# Mutating a nanobody against a Fido domain protein

The starting design is a nanobody of 116 residues set against a Fido domain-containing protein from Burkholderiales. None of these binders has been made or assayed, so every structure and binding effect is a computed prediction.

Target sequence: MNLFCVEPDALLLLHEESLGEQGANSGPCDDALLEAALSHPLHLAVARPVDIADVAAAYACGILRYRPFAVGNERVALLAMGLFLYLNDWRLEAPPQEAADVIWQTSAAILDEPGLANWVRSYL

Starting nanobody: QVQLQESGGGLVQAGGSLRLSCAASGNVSSIWEMGWYRQAPGKEREFVAGITRRYPEYADSVKGRFTISRDNAKNTVYLQMNSLKPEDTAVYYCAAFIRGVIEAYWGQGTQVTVSS

Here is the predicted structure of the unmutated complex.
Amino acid sequence: MNLFCVEPDALLLLHEESLGEQGANSGPCDDALLEAALSHPLHLAVARPVDIADVAAAYACGILRYRPFAVGNERVALLAMGLFLYLNDWRLEAPPQEAADVIWQTSAAILDEPGLANWVRSYL
Amino acid sequence: QVQLQESGGGLVQAGGSLRLSCAASGNVSSIWEMGWYRQAPGKEREFVAGITRRYPEYADSVKGRFTISRDNAKNTVYLQMNSLKPEDTAVYYCAAFIRGVIEAYWGQGTQVTVSS
């Protein structure tokens, strides 16, 4: 079964809707860096066999590596990971604070991409 | 339902150049990204370069030496490979990714051999 990918426009819309509820506007986005970030999971998936958790983690890590937004890249990384899982009929059943913590650990290079994938896998 | 036709591989001395081409046909409007991957004997396939509508991306090992470009009128991508090294020896595969899904169509591969 083929996996559905996260497209830039869908992620941007989700991010803007989330910020609008808090009375904030999205900051500037570098479209080229966003495209590069969202291509990372594609490059991973065709190079070797991967499961859905590997791809979900790659979405988060792509955003954290390329940082296409001036602020809030950790939030976008979590949104990208969650959106990917949702599009593929999975739901991340993790406590929200725990999910935020693992994204922060990944952003700080305390947790690597395989480690984030293992964490996602544990909650599927 | 995308077909990919590769060309341009061959034998070249270290320091030399080659240009690979990959022409896409069929349902080309469904293509999100086209790119090049390579596989040396006994190694895993690895990303070399990719291009979407706007952004080329390169593996660290080829940055500054390889250039990917796209001719939209011909639905063709090119990989200009300069300053070639023996470690660039591999079968090079063209890939096309379909919009909306994580699925790739592959070319047949073309051998690039760089002699020292």

Residues are numbered sequentially along each chain, not by an antibody scheme. The nanobody's CDR1 and CDR2 lie along a helical stretch of the target around E35, S39 and H43. CDR3 pairs backbone to backbone with target L3 and C5 in the N-terminal loop, while framework residues Y37, F47 and W106 rest against target H43 or V46. Each design mutates the parent sequence, meaning the best nanobody so far, and is compared with it.

## The helical face and the N-terminal loop

The first design is W32F+R54H. In CDR1, W32 leans on target P8 and L42, and in CDR2, R54 forms a salt bridge with target D31. Predicted binding is essentially unchanged, so the parent stays. F32 keeps only target L42, H54 finds no steady partner, and binder E103 loses its hydrogen bond to target N2. These contacts may be dispensable, or the mutations may offset each other.

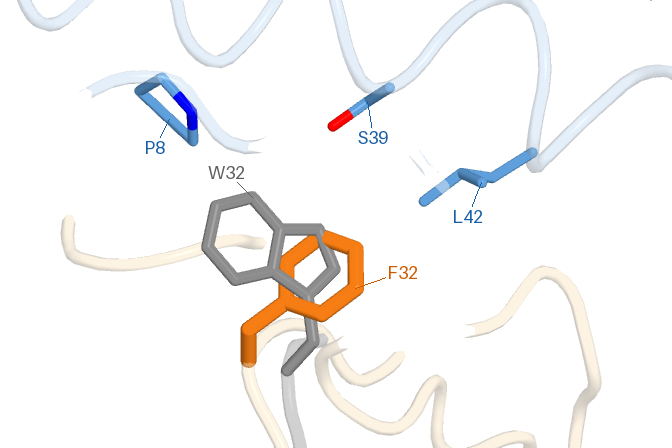
W32F beside target P8, S39 and L42, with the old side chain gray, the new one orange and target residues blue. These views use one predicted model apiece and draw its polar contacts as dashes; the text goes by what most predictions agree on, which may be fewer bonds.

V101G removes the CDR3 side chain that rests on target F4. This is predicted to impair binding, and the model cannot place the nanobody reliably. Glycine offers no nonpolar side chain and probably loosens a strand that must align with the target's backbone.

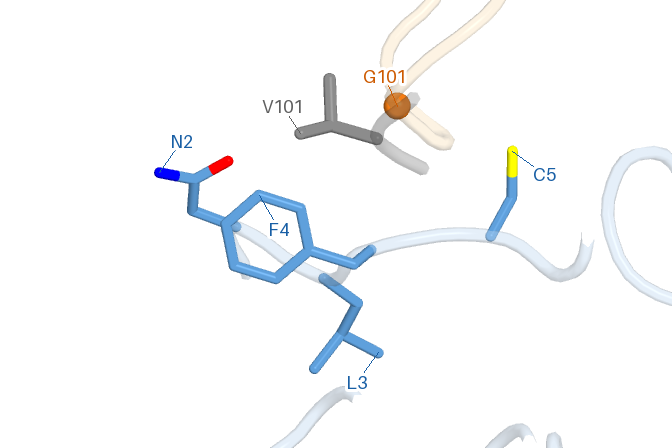
V101G with target N2, L3, F4 and C5.

## CDR2 and its neighbors around target E35

R54H+Y55H replaces the arginine paired with target D31 and the tyrosine lying over target A32 and A36. The pair is predicted to improve binding and becomes the parent sequence. H55 covers the same alanines, while H54 now touches target A32 and E35 and hydrogen-bonds to the latter. Binder W32 also gains contact with target E35, and binder F97 with target H43. Two compact rings may fit the helix more closely, though neither can be credited alone.

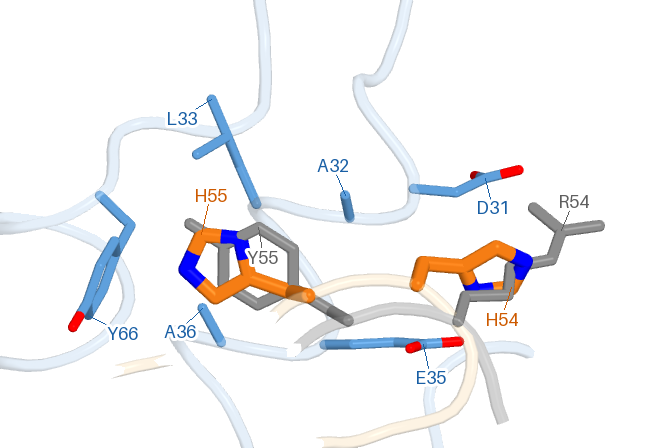
R54H+Y55H near target D31, A32, E35 and A36.

Next comes R53L. R53 began in a salt bridge with target E35 but only grazes it in the current parent. A large improvement in binding is predicted, and L53 is carried forward. Leucine also just brushes target E35, and binder E57 loses its packing against target Y66, so the contacts do not explain the gain. Shedding a long, charged side chain with little to do may help.

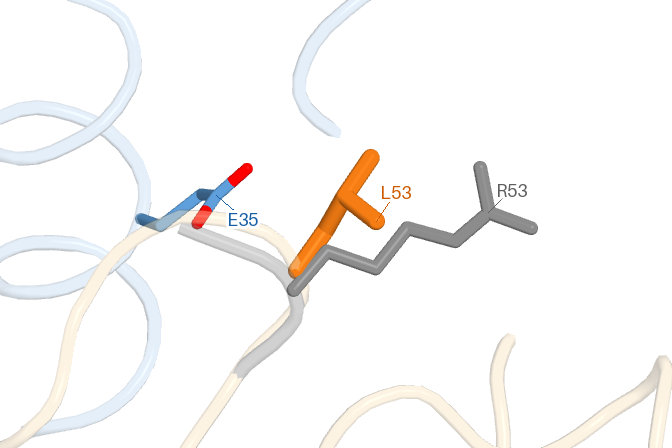
R53L beside target E35.

W32F+P56I+R99N touches all three CDRs. W32 contacts target P8 and E35 and hydrogen-bonds to target S39, P56 has no steady partner, and R99 skims target C5 and E7. This design is predicted to improve binding greatly and becomes the parent. F32 trades the hydrogen bond for a broad seat on target P8, E35, L38, S39 and L42, while I56 and N99 remain peripheral. The smaller ring plausibly nestles deeper, but W32F brought no net gain in the first design, so its surroundings or companion mutations probably matter.

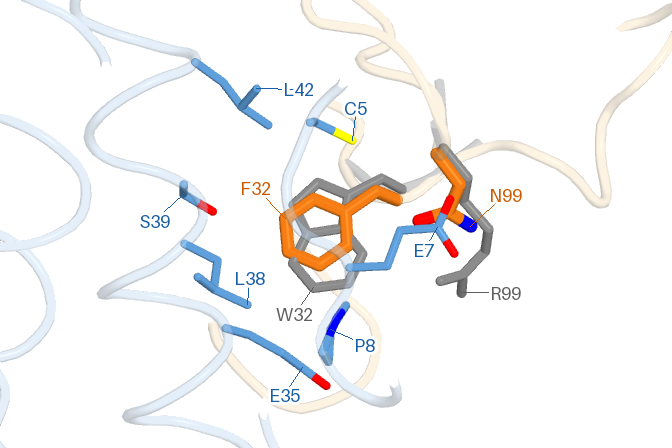
W32F and R99N with target C5, E7, P8, E35, L38, S39 and L42.

In L53N+H54K, the leucine at the edge of target E35 changes along with the histidine that now contacts target D31, A32 and E35. Predicted binding is severely impaired. K54 makes a salt bridge with target D31, and both new residues bond to target E35 through backbone, but the histidine's side-chain hydrogen bond is gone. An exposed charge pair may be a poor substitute for it.

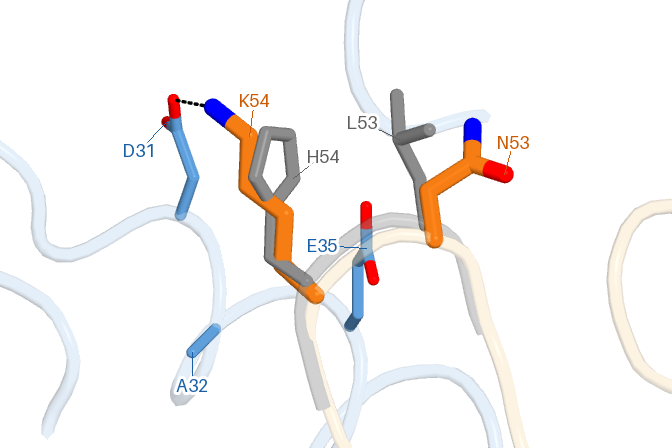
L53N+H54K with target D31, A32 and E35.

F32W+L53V+I98W alters the broadly seated F32 and two marginal residues, L53 near target E35 and I98 near target C5. The combination is predicted to impair binding. W32 hydrogen-bonds to target S39 again but misses target L38. V53 gains a backbone hydrogen bond to target E35, W98 has no steady contact, and binder G100 loses its bond to target E7. The result is consistent with tryptophan fitting less well at 32, without isolating it.

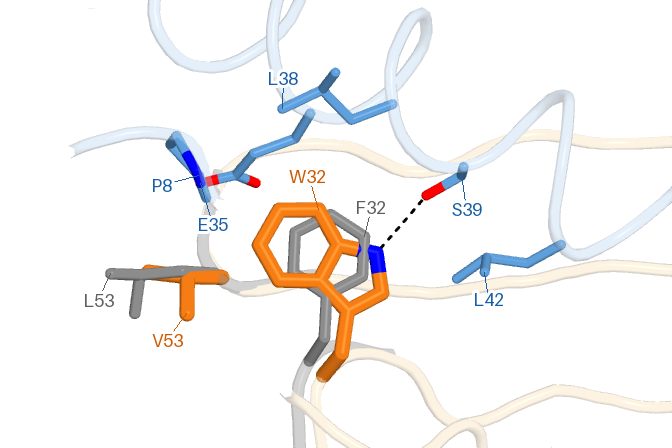
F32W and L53V among target P8, E35, L38, S39 and L42.

## The hydrophobic patch and adjoining contacts

F32E+G100S+V101T changes the ring on the patch around target L42, the glycine whose backbone bonds to target C5 and E7, and the valine on target F4. The model predicts that this sharply impairs binding. E32 has no steady contact, as might be expected of a carboxylate facing leucines and target E35. T101 still meets target F4, but S100 loses the bond to target E7. A new salt bridge from binder E57 to target R65 does not compensate.

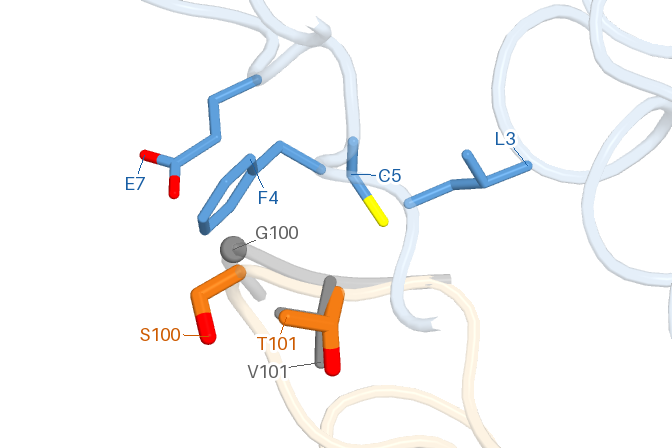
G100S and V101T along target L3, F4, C5 and E7.

F32Y+N99L+G100N revisits the ring and the glycine, together with N99, which lightly touches target C5 and E7. Binding is predicted to be much impaired. Y32 hydrogen-bonds to the backbone of target E35 but leaves target L38 and S39, suggesting that its hydroxyl shifts the ring. L99 stays marginal, and N100 keeps the bond to target C5 but not to target E7.

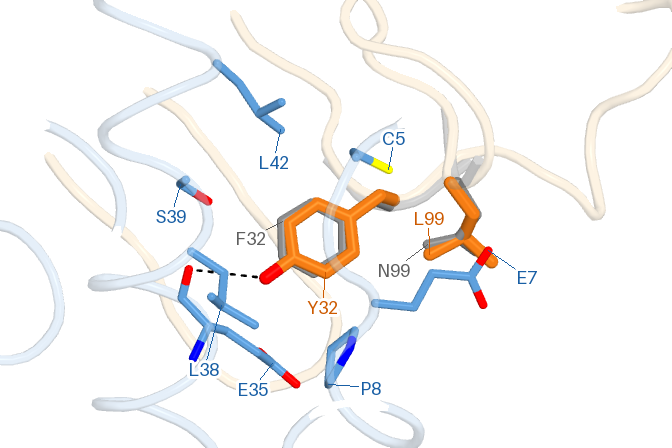
F32Y and N99L near target C5, E7, P8, E35, L38, S39 and L42.

T52S takes a methyl group from a threonine that both hydrogen-bonds to and presses against target E35. Even this small mutation is predicted to impair binding. S52 retains both interactions, and binder L53 and H55 add backbone hydrogen bonds to target E35, so the contacts give no explanation. Threonine's branching may steady CDR2.

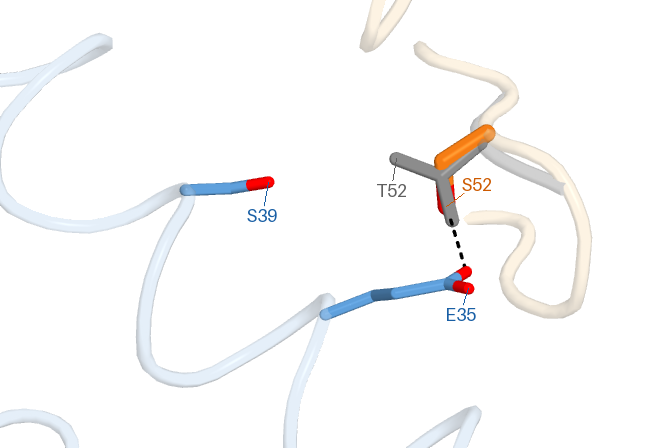
T52S beside target E35 and S39.

F32Y+G100T+I102Y again changes the ring by target L42 and the glycine bonded to target C5 and E7, plus I102, which nestles among target L3, C5, L42 and F84. A steep impairment of binding is predicted. Y32 again leaves target L38 and S39, and T100 loses target E7. Y102 gives up target F84, reaches target P41, V55 and Y59, and hydrogen-bonds to that tyrosine. A wider reach need not mean a better fit, though any of the three mutations could be responsible.

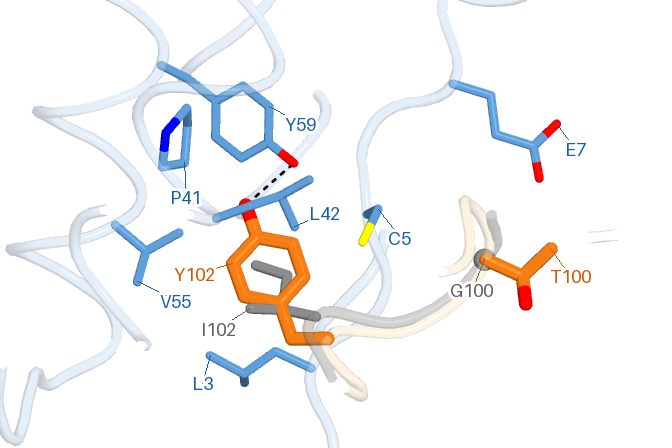
G100T and I102Y with target L3, C5, E7, P41, L42, V55 and Y59.

In E57R+F97S+V101I, the outgoing E57 grazes target Y66, F97 covers target L42, H43 and V46, and V101 meets target F4. These mutations are predicted to impair binding heavily, and no dependable bound arrangement emerges. Losing the large nonpolar surface of F97 is a plausible cause, but not the only candidate.

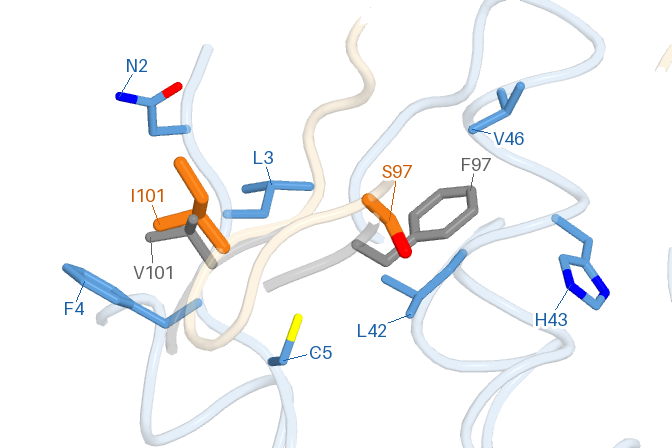
F97S and V101I near target F4, L42, H43 and V46.

F97K changes only that ring over target L42, H43 and V46. On its own, it is predicted to impair binding severely. K97 holds just target L42, and binder E33 loses its hydrogen bond to target S39. A flexible, charged chain probably cannot cover this largely nonpolar surface as a flat ring does.

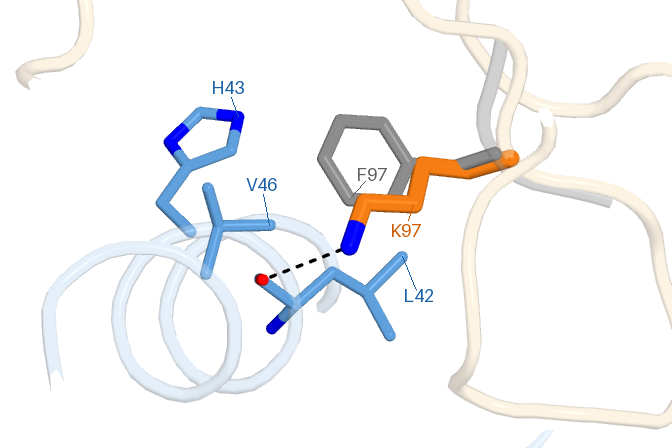
F97K with target L42, H43 and V46.

F32K+E57Q+G100N replaces the ring on the hydrophobic patch, the glutamate near target Y66 and the glycine bonded to target C5 and E7. Predicted binding falls far below the parent's. Q57 hydrogen-bonds to target A36 and Y66, and the framework gains contacts. However, K32 has no steady partner, N100 loses target E7, and binder H54 slips off target D31 and A32. Position 32 appears unsuited to either charge.

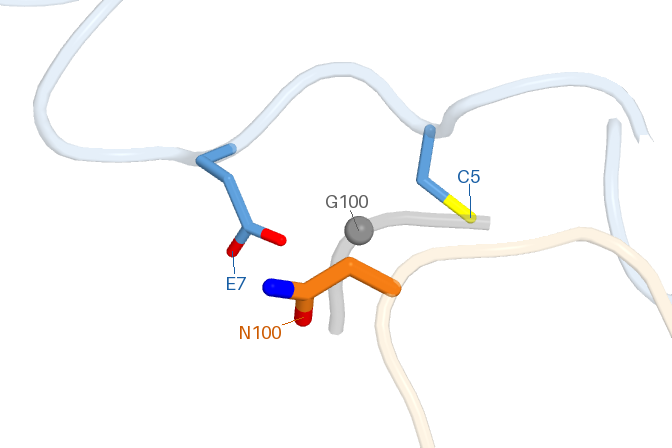
G100N beside target C5 and E7.

## The rim of CDR2

L53S+I56T puts small polar residues in place of L53, which brushes target E35, and I56, which has no steady contact. Predicted binding is about the same, and the parent is kept. The new residues are equally peripheral, which suggests that the earlier gain from R53L came more from removing arginine than from adding leucine.

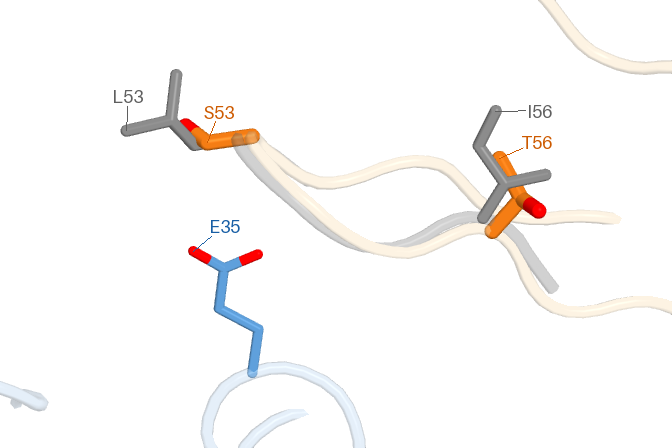
L53S+I56T near target E35.

L53K+H54I+E57R changes the residues skimming target E35 and Y66, and the histidine hydrogen-bonded to target E35. It is predicted to impair binding greatly, leaving the nanobody's placement uncertain. Isoleucine cannot make histidine's side-chain hydrogen bond, and a long positive residue returns to position 53. Either could contribute, as could R57.

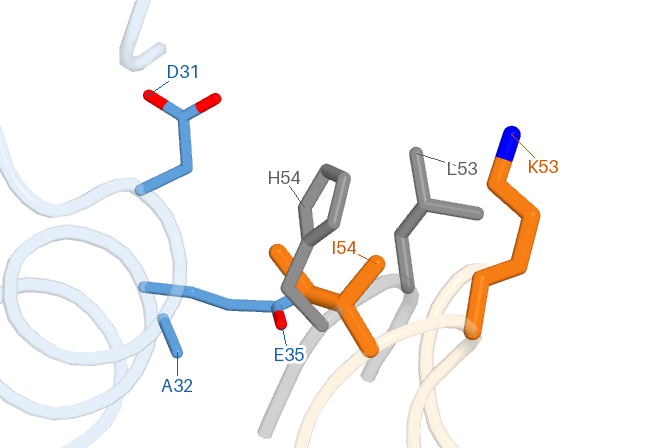
L53K and H54I with target D31, A32 and E35.

## What the target wants from a binder

The best design carries W32F+R53L+R54H+Y55H+P56I+R99N. Its interface is modelled with confidence, and its predicted binding is greatly improved over the start.

Final nanobody: QVQLQESGGGLVQAGGSLRLSCAASGNVSSIFEMGWYRQAPGKEREFVAGITLHHIEYADSVKGRFTISRDNAKNTVYLQMNSLKPEDTAVYYCAAFINGVIEAYWGQGTQVTVSS

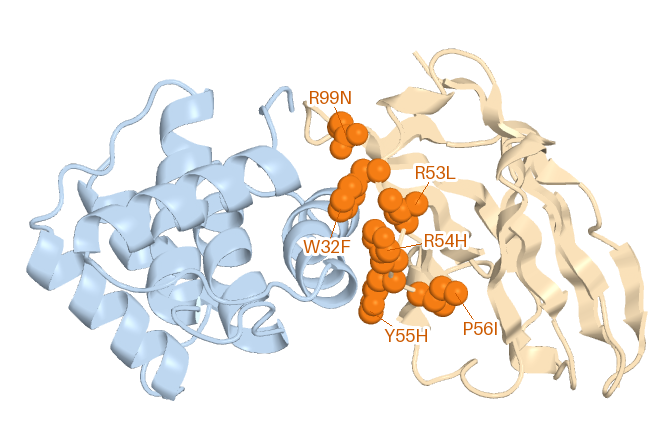
The whole final complex, with the target pale blue, the nanobody pale orange and side chains that differ from the start as orange spheres.

The predictions favor nonpolar cover around target L42, supplied by binder F32, F97 and I102. Along the target's N-terminal loop, they favor valine at binder position 101 and glycine at 100. Every replacement of that glycine loses the bond to target E7, although none is tried alone.

Around target E35, the preferred binder residues are threonine at 52 and histidines at 54 and 55. Positions 53 and 56 seem more tolerant, though 53 fares better without arginine. Binder E33, hydrogen-bonded to target S39 and H43, and the framework aromatics complete the interface but are never varied.

The predictions argue against charge at binder positions 32 and 97, bulkier rings at 32, and glycine at 101. They also give little reason to trade close packing for an extra salt bridge or hydrogen bond, since several designs gain one and are still predicted to bind less well.